# A helical minibinder against a molybdate transport regulator

A tryptophan on one of the target's helices was the landmark of this site, with a tyrosine one turn away and a glycine-rich loop nearby. The target was a molybdate transport system regulatory protein from Bacteroidota, possibly a single domain of it, and the binder had 65 residues. Every complex described here was modelled, so structures and binding outcomes alike are predictions, not measurements.

Target sequence: MKKSTVKLKSKLWIEINGIKCFGPGPCTLLELIEETGSISQAAKKMNMSYKKAWEIVSRLNDVTGHQFVLSNTGGEHGGGSHISDKAKEMIRNYQHLQERLQGFLEREEGFIDI

Starting binder: DNESESDERRIQLLQDLIQELLSEKKKEYPDASKKELINKVKEELKDEFDEETFKKVLAILKAMQ

Structure prediction before any mutation:
């Protein structure tokens, strides 16, 4: 009989004042906005509705009091968007915490012995 | 107040999204009139938002004509 392989999985999200506002989805959305220069293109790449993309960014802005997505200067020809320094900081911190959490879980996988 | 600033940020973000969509429609349909492009964006968004938010979408599109 083959020995089982155990993997510990987690999902990390950030709540501010009890409001869930950041996690894997919002993190990917912001990265794609920076990469594409466009909220609509980022939403399309994720198969995310425009409403959901708008709600994610609006909630982040509302809960934190910071703007996470900014209009590009001179955007009269279709506009464009980029993420703020606050958004880049949040992405960096979230991803760092994810890496540390995953490393901890990997070290603890032997605790589940089946 | 904070609610008024929040509403302004939400509207600005919605305007940015609508402008992006109009630009995409212009590239996809380069011979279409501005009115036709606005109608295409209106159609694409009409079932995505609640009634209150879609009224804001319509107001933004009307202001862009």
């Amino acid at each position: 009989m083959k020995k089982s392989t155990v993997k510990l999985k987690s999902k990390l999200w950030i709540e501010i004042n009890g409001i869930k506002c950041f996690g894997p989805g919002p993190c990917t959305l912001l990265e794609l906005i920076e990469e594409t220069g466009s909220i609509s293109q980022a939403a399309k790449k994720m198969n995310m509705s425009y409403k959901k993309a708008w709600e994610i960014v609006s909630r982040l802005n509302d809960v934190t009091g910071h703007q996470f997505v900014l209009s590009n200067t001179g955007g009269e020809h279709g506009g464009g968007s980029h993420i703020s320094d606050k958004a880049k900081e949040m992405i960096r911190n979230y991803q760092h915490l994810q890496e540390r959490l995953q490393g901890f879980l990997e070290r603890e996988e032997g605790f589940i012995d089946i | 107040d904070n609610e008024s600033e929040s509403d302004e940020r939400r509207i600005q973000l919605l305007q940015d999204l609508i402008q992006e969509l109009l630009s995409e429609k212009k590239k996809e349909y380069p011979d279409a009139s501005k009115k036709e492009l606005i109608n295409k964006v209106k159609e694409e968004l009409k079932d995505e938002f609640d009634e209150e938010t879609f009224k804001k979408v319509l107001a933004i599109l009307k202001a862009m004509q």

The binder's first helix ran from the target's D62, past the tryptophan W54, to its S38–S40 segment. The second helix lay against the target's Y50, while the following loop and third helix returned toward W54. Each round was built on, and compared with, the current lead, initially the starting binder.

## The tryptophan face

In round 1, introducing L13W/F49L severely impaired predicted binding. The binder's L13 had nestled against the target's W54, V57 and V69, and its F49 against K51 and W54. The variant could not be placed reliably, so I can only suspect that tryptophan crowded one side of W54 while leucine covered less of the other.

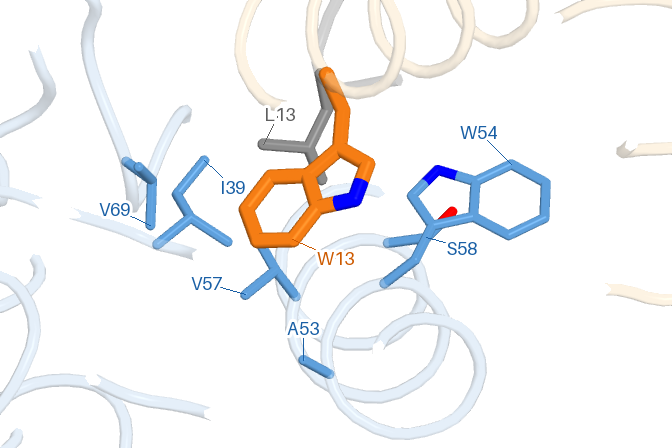
L13W beside target W54, V57 and V69, with the old side chain gray, the new one orange and target residues blue. Here and below, any dashes link polar atoms that lie close in one sampled model; some don't hold up in repeat predictions, and the text doesn't count them.

In round 2, R10K/Q19N made predicted binding essentially no different. Lysine reproduced the arginine's contacts, including packing on the target's W54 and S58 and a salt bridge to D62, as suits another long, positive side chain. Binder position 19 only grazed the glycine-rich loop either way. The starting binder remained the lead.

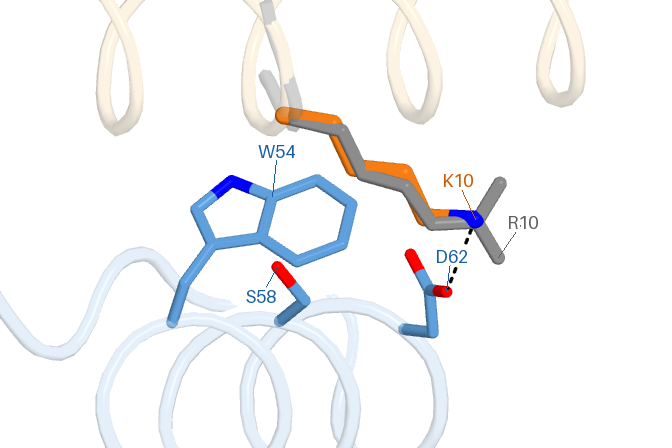
R10K with target W54, S58 and D62.

## Around the tyrosine and the glycine-rich loop

Predicted affinity went up in round 3 with Q19R/D50E, which became the current lead. In the binder's loop, D50 had hardly reached the target's K51, whereas the longer glutamate formed a salt bridge with it, despite approaching the target's E55. The new R19 made no lasting contact. The bridge is a tempting explanation, but the substitutions were not separated, and it did not persist in later models.

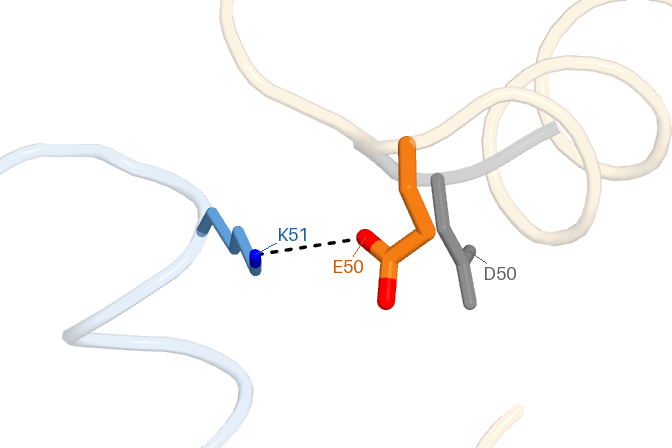
D50E with target K51.

My read on round 4's E44R/E48R was a large loss in predicted affinity. The binder's R44 still engaged the target's Y50 but brought positive charge near the target's K44. Its R48 lost the glutamate's packing on Y50 and hydrogen bonds to the Y50 and K51 backbone, and the binder's L21 and L45 also lost packing. This lysine-flanked patch probably disfavored added positive charge.

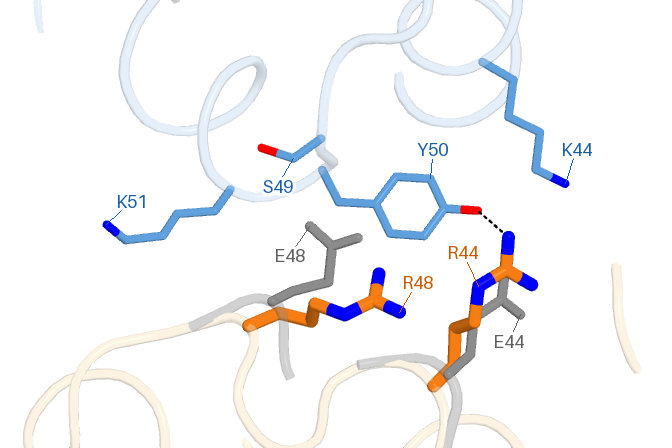
E44R/E48R among target K44, S49, Y50 and K51.

With D16Q/E44I in place, the round 5 binder was predicted to bind better and took over as lead. The binder's D16 had hydrogen-bonded to the target's S71; the longer glutamine packed there and reached on to hydrogen-bond with S81 and the G80 backbone. Isoleucine gave up the glutamate's hydrogen bond to the target's Y50 but offered the ring a nonpolar surface, and the binder's E24 gained packing on Q41. Either substitution could have been responsible.

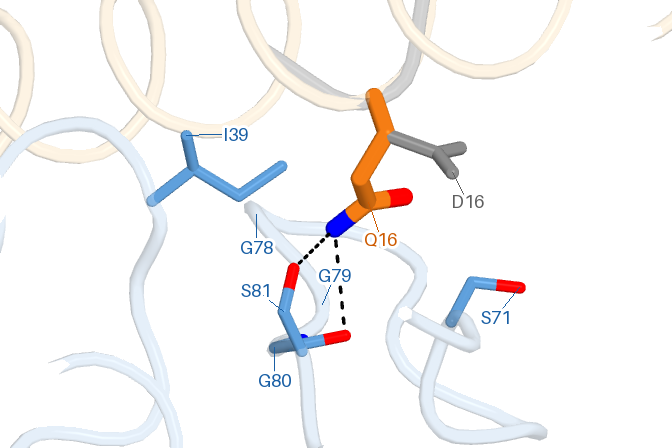
D16Q with target S71, G80 and S81.

For L45F/E48M, in round 6, predicted binding held steady, and the lead was unchanged. The binder's F45 largely lost touch with the target's Y50, while M48 traded backbone hydrogen bonds for packing on Y50 and K51. Nonpolar contact may have compensated for the polar contacts lost.

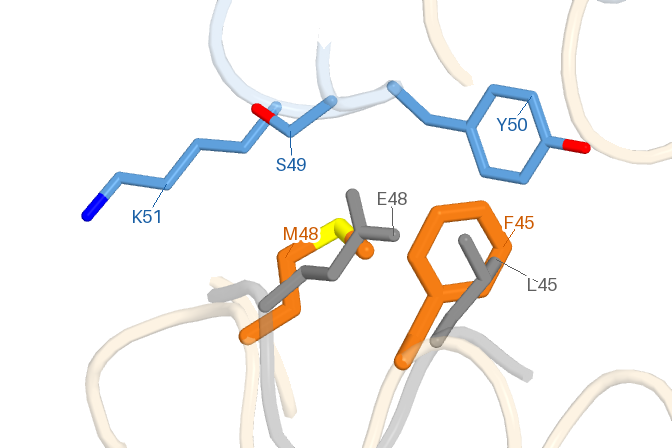
L45F/E48M with target S49, Y50 and K51.

## Along the binder's first helix

Introducing R9V/Q16W in round 7 impaired predicted binding. The binder's R9 had by then been only brushing the target, and valine packed on N61. Tryptophan lay across the target's V69, L70 and S71 but forfeited the glutamine's hydrogen bonds to G80 and S81, which the extra bulk perhaps could not replace.

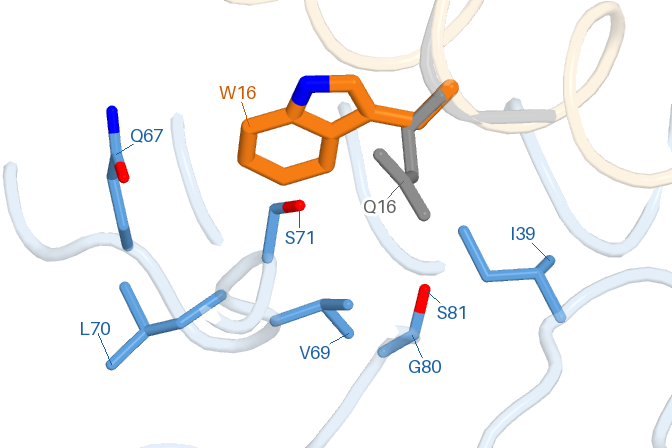
Q16W with target V69, L70, S71, G80 and S81.

In round 8, R10Q/F49D made predicted binding much weaker. The binder's Q10 reduced the salt bridge with the target's D62 to a neutral hydrogen bond and no longer packed on W54. Its D49 lost the phenylalanine's packing on K51 and W54. Both changes took cover from the tryptophan, a plausible cause of the loss.

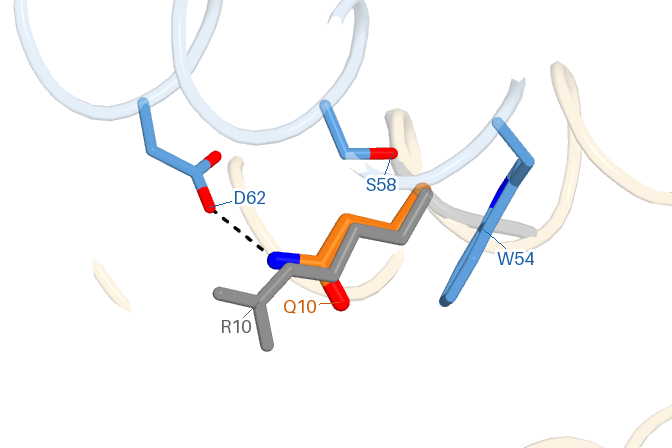
R10Q with target W54, S58 and D62.

Predicted affinity fell sharply in round 9 with R10F/L13Q. No dependable complex emerged, leaving only chemical reasoning: phenylalanine could not pair with the target's D62, and glutamine put a polar amide where leucine had met the target's W54 and V57.

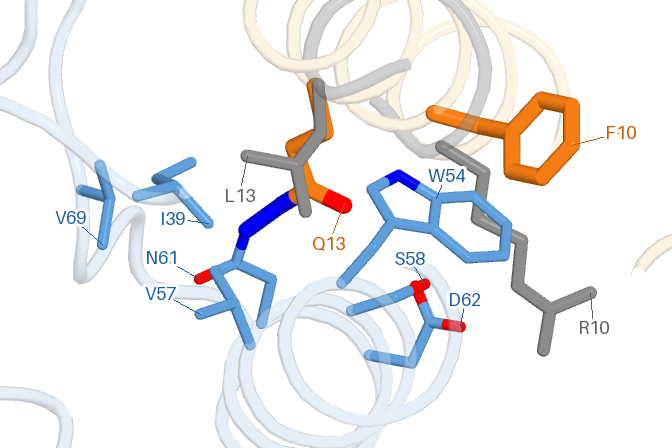
R10F/L13Q with target W54, V57 and D62.

## The serine-rich pocket

I read round 10's E20L/E48Q as a large predicted loss. The binder's E20 had hydrogen-bonded to the target's S38 and S81 and to the I39 and S40 backbone; leucine could only pack on I39 and S71. Although Q48 kept the backbone hydrogen bonds to the target's Y50 and K51, the binder shifted, separating its S6 from D62 and its R10 from W54. The carboxylate had probably helped hold the helix in register.

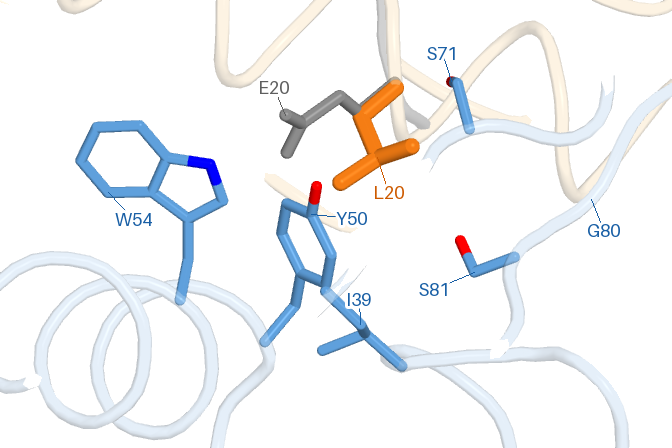
E20L with target I39, S71 and S81, with the old binder laid onto the new pose.

Carrying E20L/E50T, the round 11 binder was expected to bind far worse. The models gave no trustworthy placement. The binder's E50 had been only skimming the target's K51, so I suspect the loss of E20's hydrogen bonds, though neither leucine variant isolated that change.

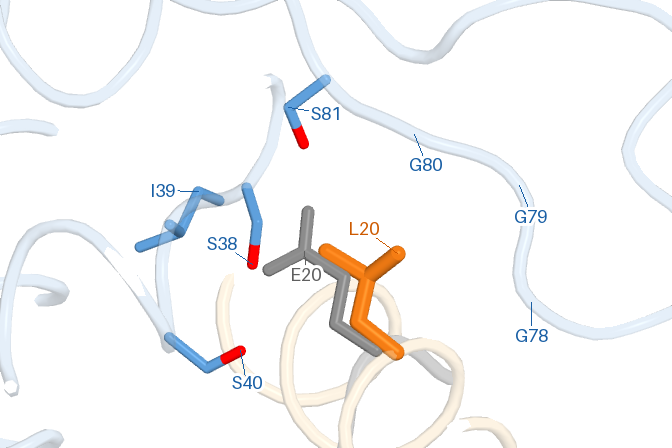
E20L with target S38, I39, S40 and S81, with the variant laid onto the earlier design's pose.

For L13P/E20D, in round 12, predicted binding was about level, and the lead stayed. Aspartate kept a carboxylate in the pocket, hydrogen-bonding to the target's S81 and I39 backbone. Proline retained the packing on the target's W54 and V57, while the binder's R9, Q12 and Q16 gained contacts. Proline usually strains a helix, so I would treat that tolerance cautiously.

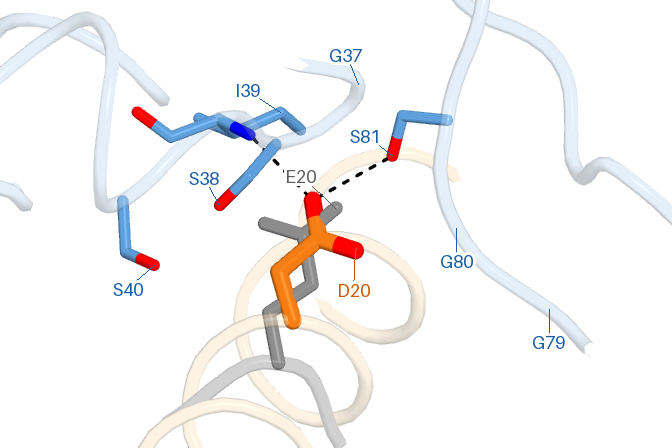
E20D with target S38, I39, S40 and S81.

## The leucines facing the aromatic rings

Introducing L14F/I44V in round 13 greatly impaired predicted binding. The binder's F14 still packed on the target's W54, and its V44 on Y50, but T53 in its third helix lost contact with W54. These contacts hardly explain so large a drop; the larger ring may have disturbed the binder's own packing.

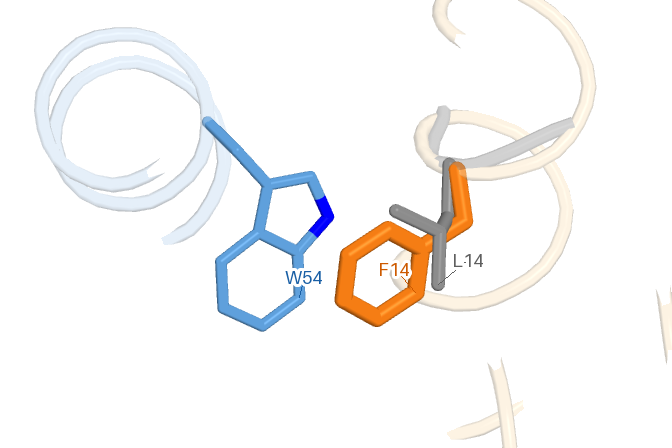
L14F with target W54.

In round 14, L17M/E20G made predicted binding far weaker. Glycine removed the hydrogen-bonding side chain from the pocket, and methionine left the leucine's seat on the target's I39 and S40 for Y50, K51 and W54. The binder slid, again losing its S6 contact with D62 and its R10 contacts with W54, consistent with an anchoring carboxylate at position 20.

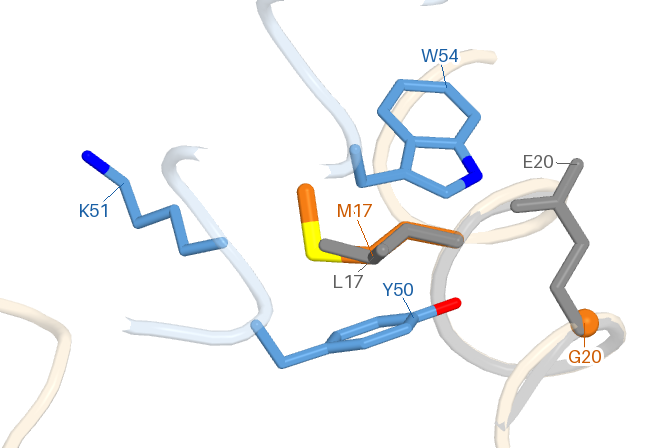
L17M/E20G with target Y50, K51 and W54, with the old binder laid onto the new pose.

Predicted affinity dropped steeply in round 15 with S6G/L14F. Glycine, a poor helix former, lost the serine's hydrogen bond to the target's D62. Phenylalanine again packed on the target's W54, and again the binder's T53 lost that contact. The recurrence cast suspicion on L14F, although it was never tested alone.

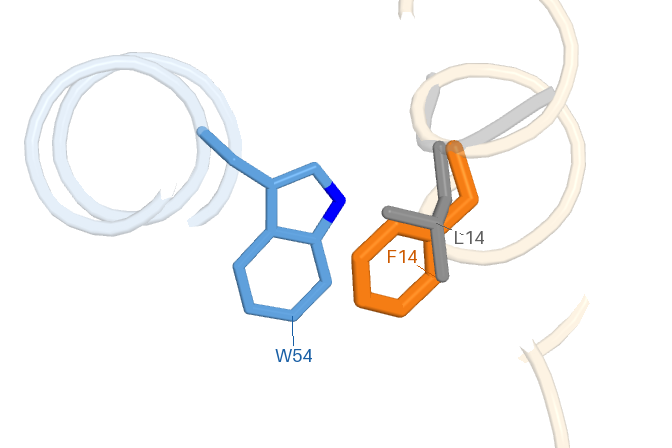
L14F with target W54.

My read on round 16's L14W/L17Y was another large predicted loss. The binder's L14 had rested on the target's W54, and its L17 on I39, S40 and Y50. The variant found no convincing position, possibly because the aromatic rings overfilled spaces that suited leucine.

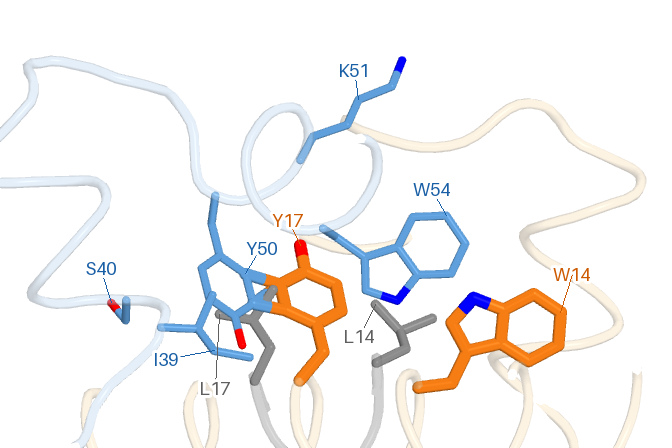
L14W/L17Y with target I39, S40, Y50 and W54.

## What the target wants

The best design came from round 5 and carried D16Q/Q19R/E44I/D50E. It was predicted to bind better than the starting binder, with a confidently modelled interface.

Final binder: DNESESDERRIQLLQQLIRELLSEKKKEYPDASKKELINKVKEILKDEFEEETFKKVLAILKAMQ

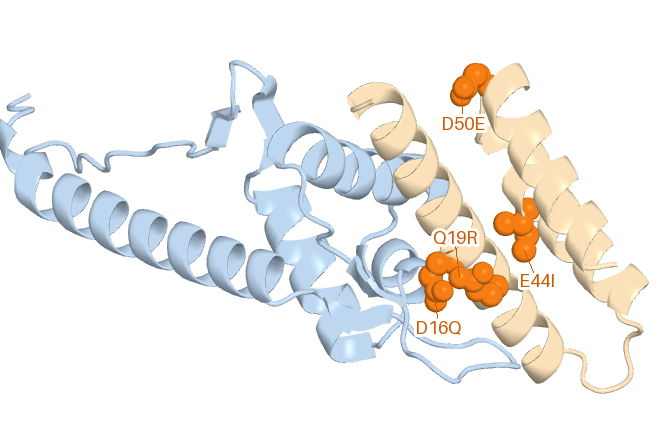
The whole final complex, with the target pale blue, the binder pale orange and side chains that differ from the start as orange spheres.

Because substitutions came in pairs, preferences at single positions remain inferences. The predictions favor compact nonpolar side chains at binder positions 13, 14 and 17, with phenylalanine at 49 helping to enclose the target's W54. They favor arginine or lysine at binder position 10 to pair with the target's D62, a carboxylate at 20 for the pocket by the target's I39 and S81, and glutamine at 16 to reach the glycine-rich loop. Against the target's Y50, they favor isoleucine at binder position 44 and accept glutamate or methionine at 48.

They argue against bulky aromatics at the contact positions of the binder's first helix, arginines together at 44 and 48, stripping cover from the target's W54, and removing the acid at binder position 20.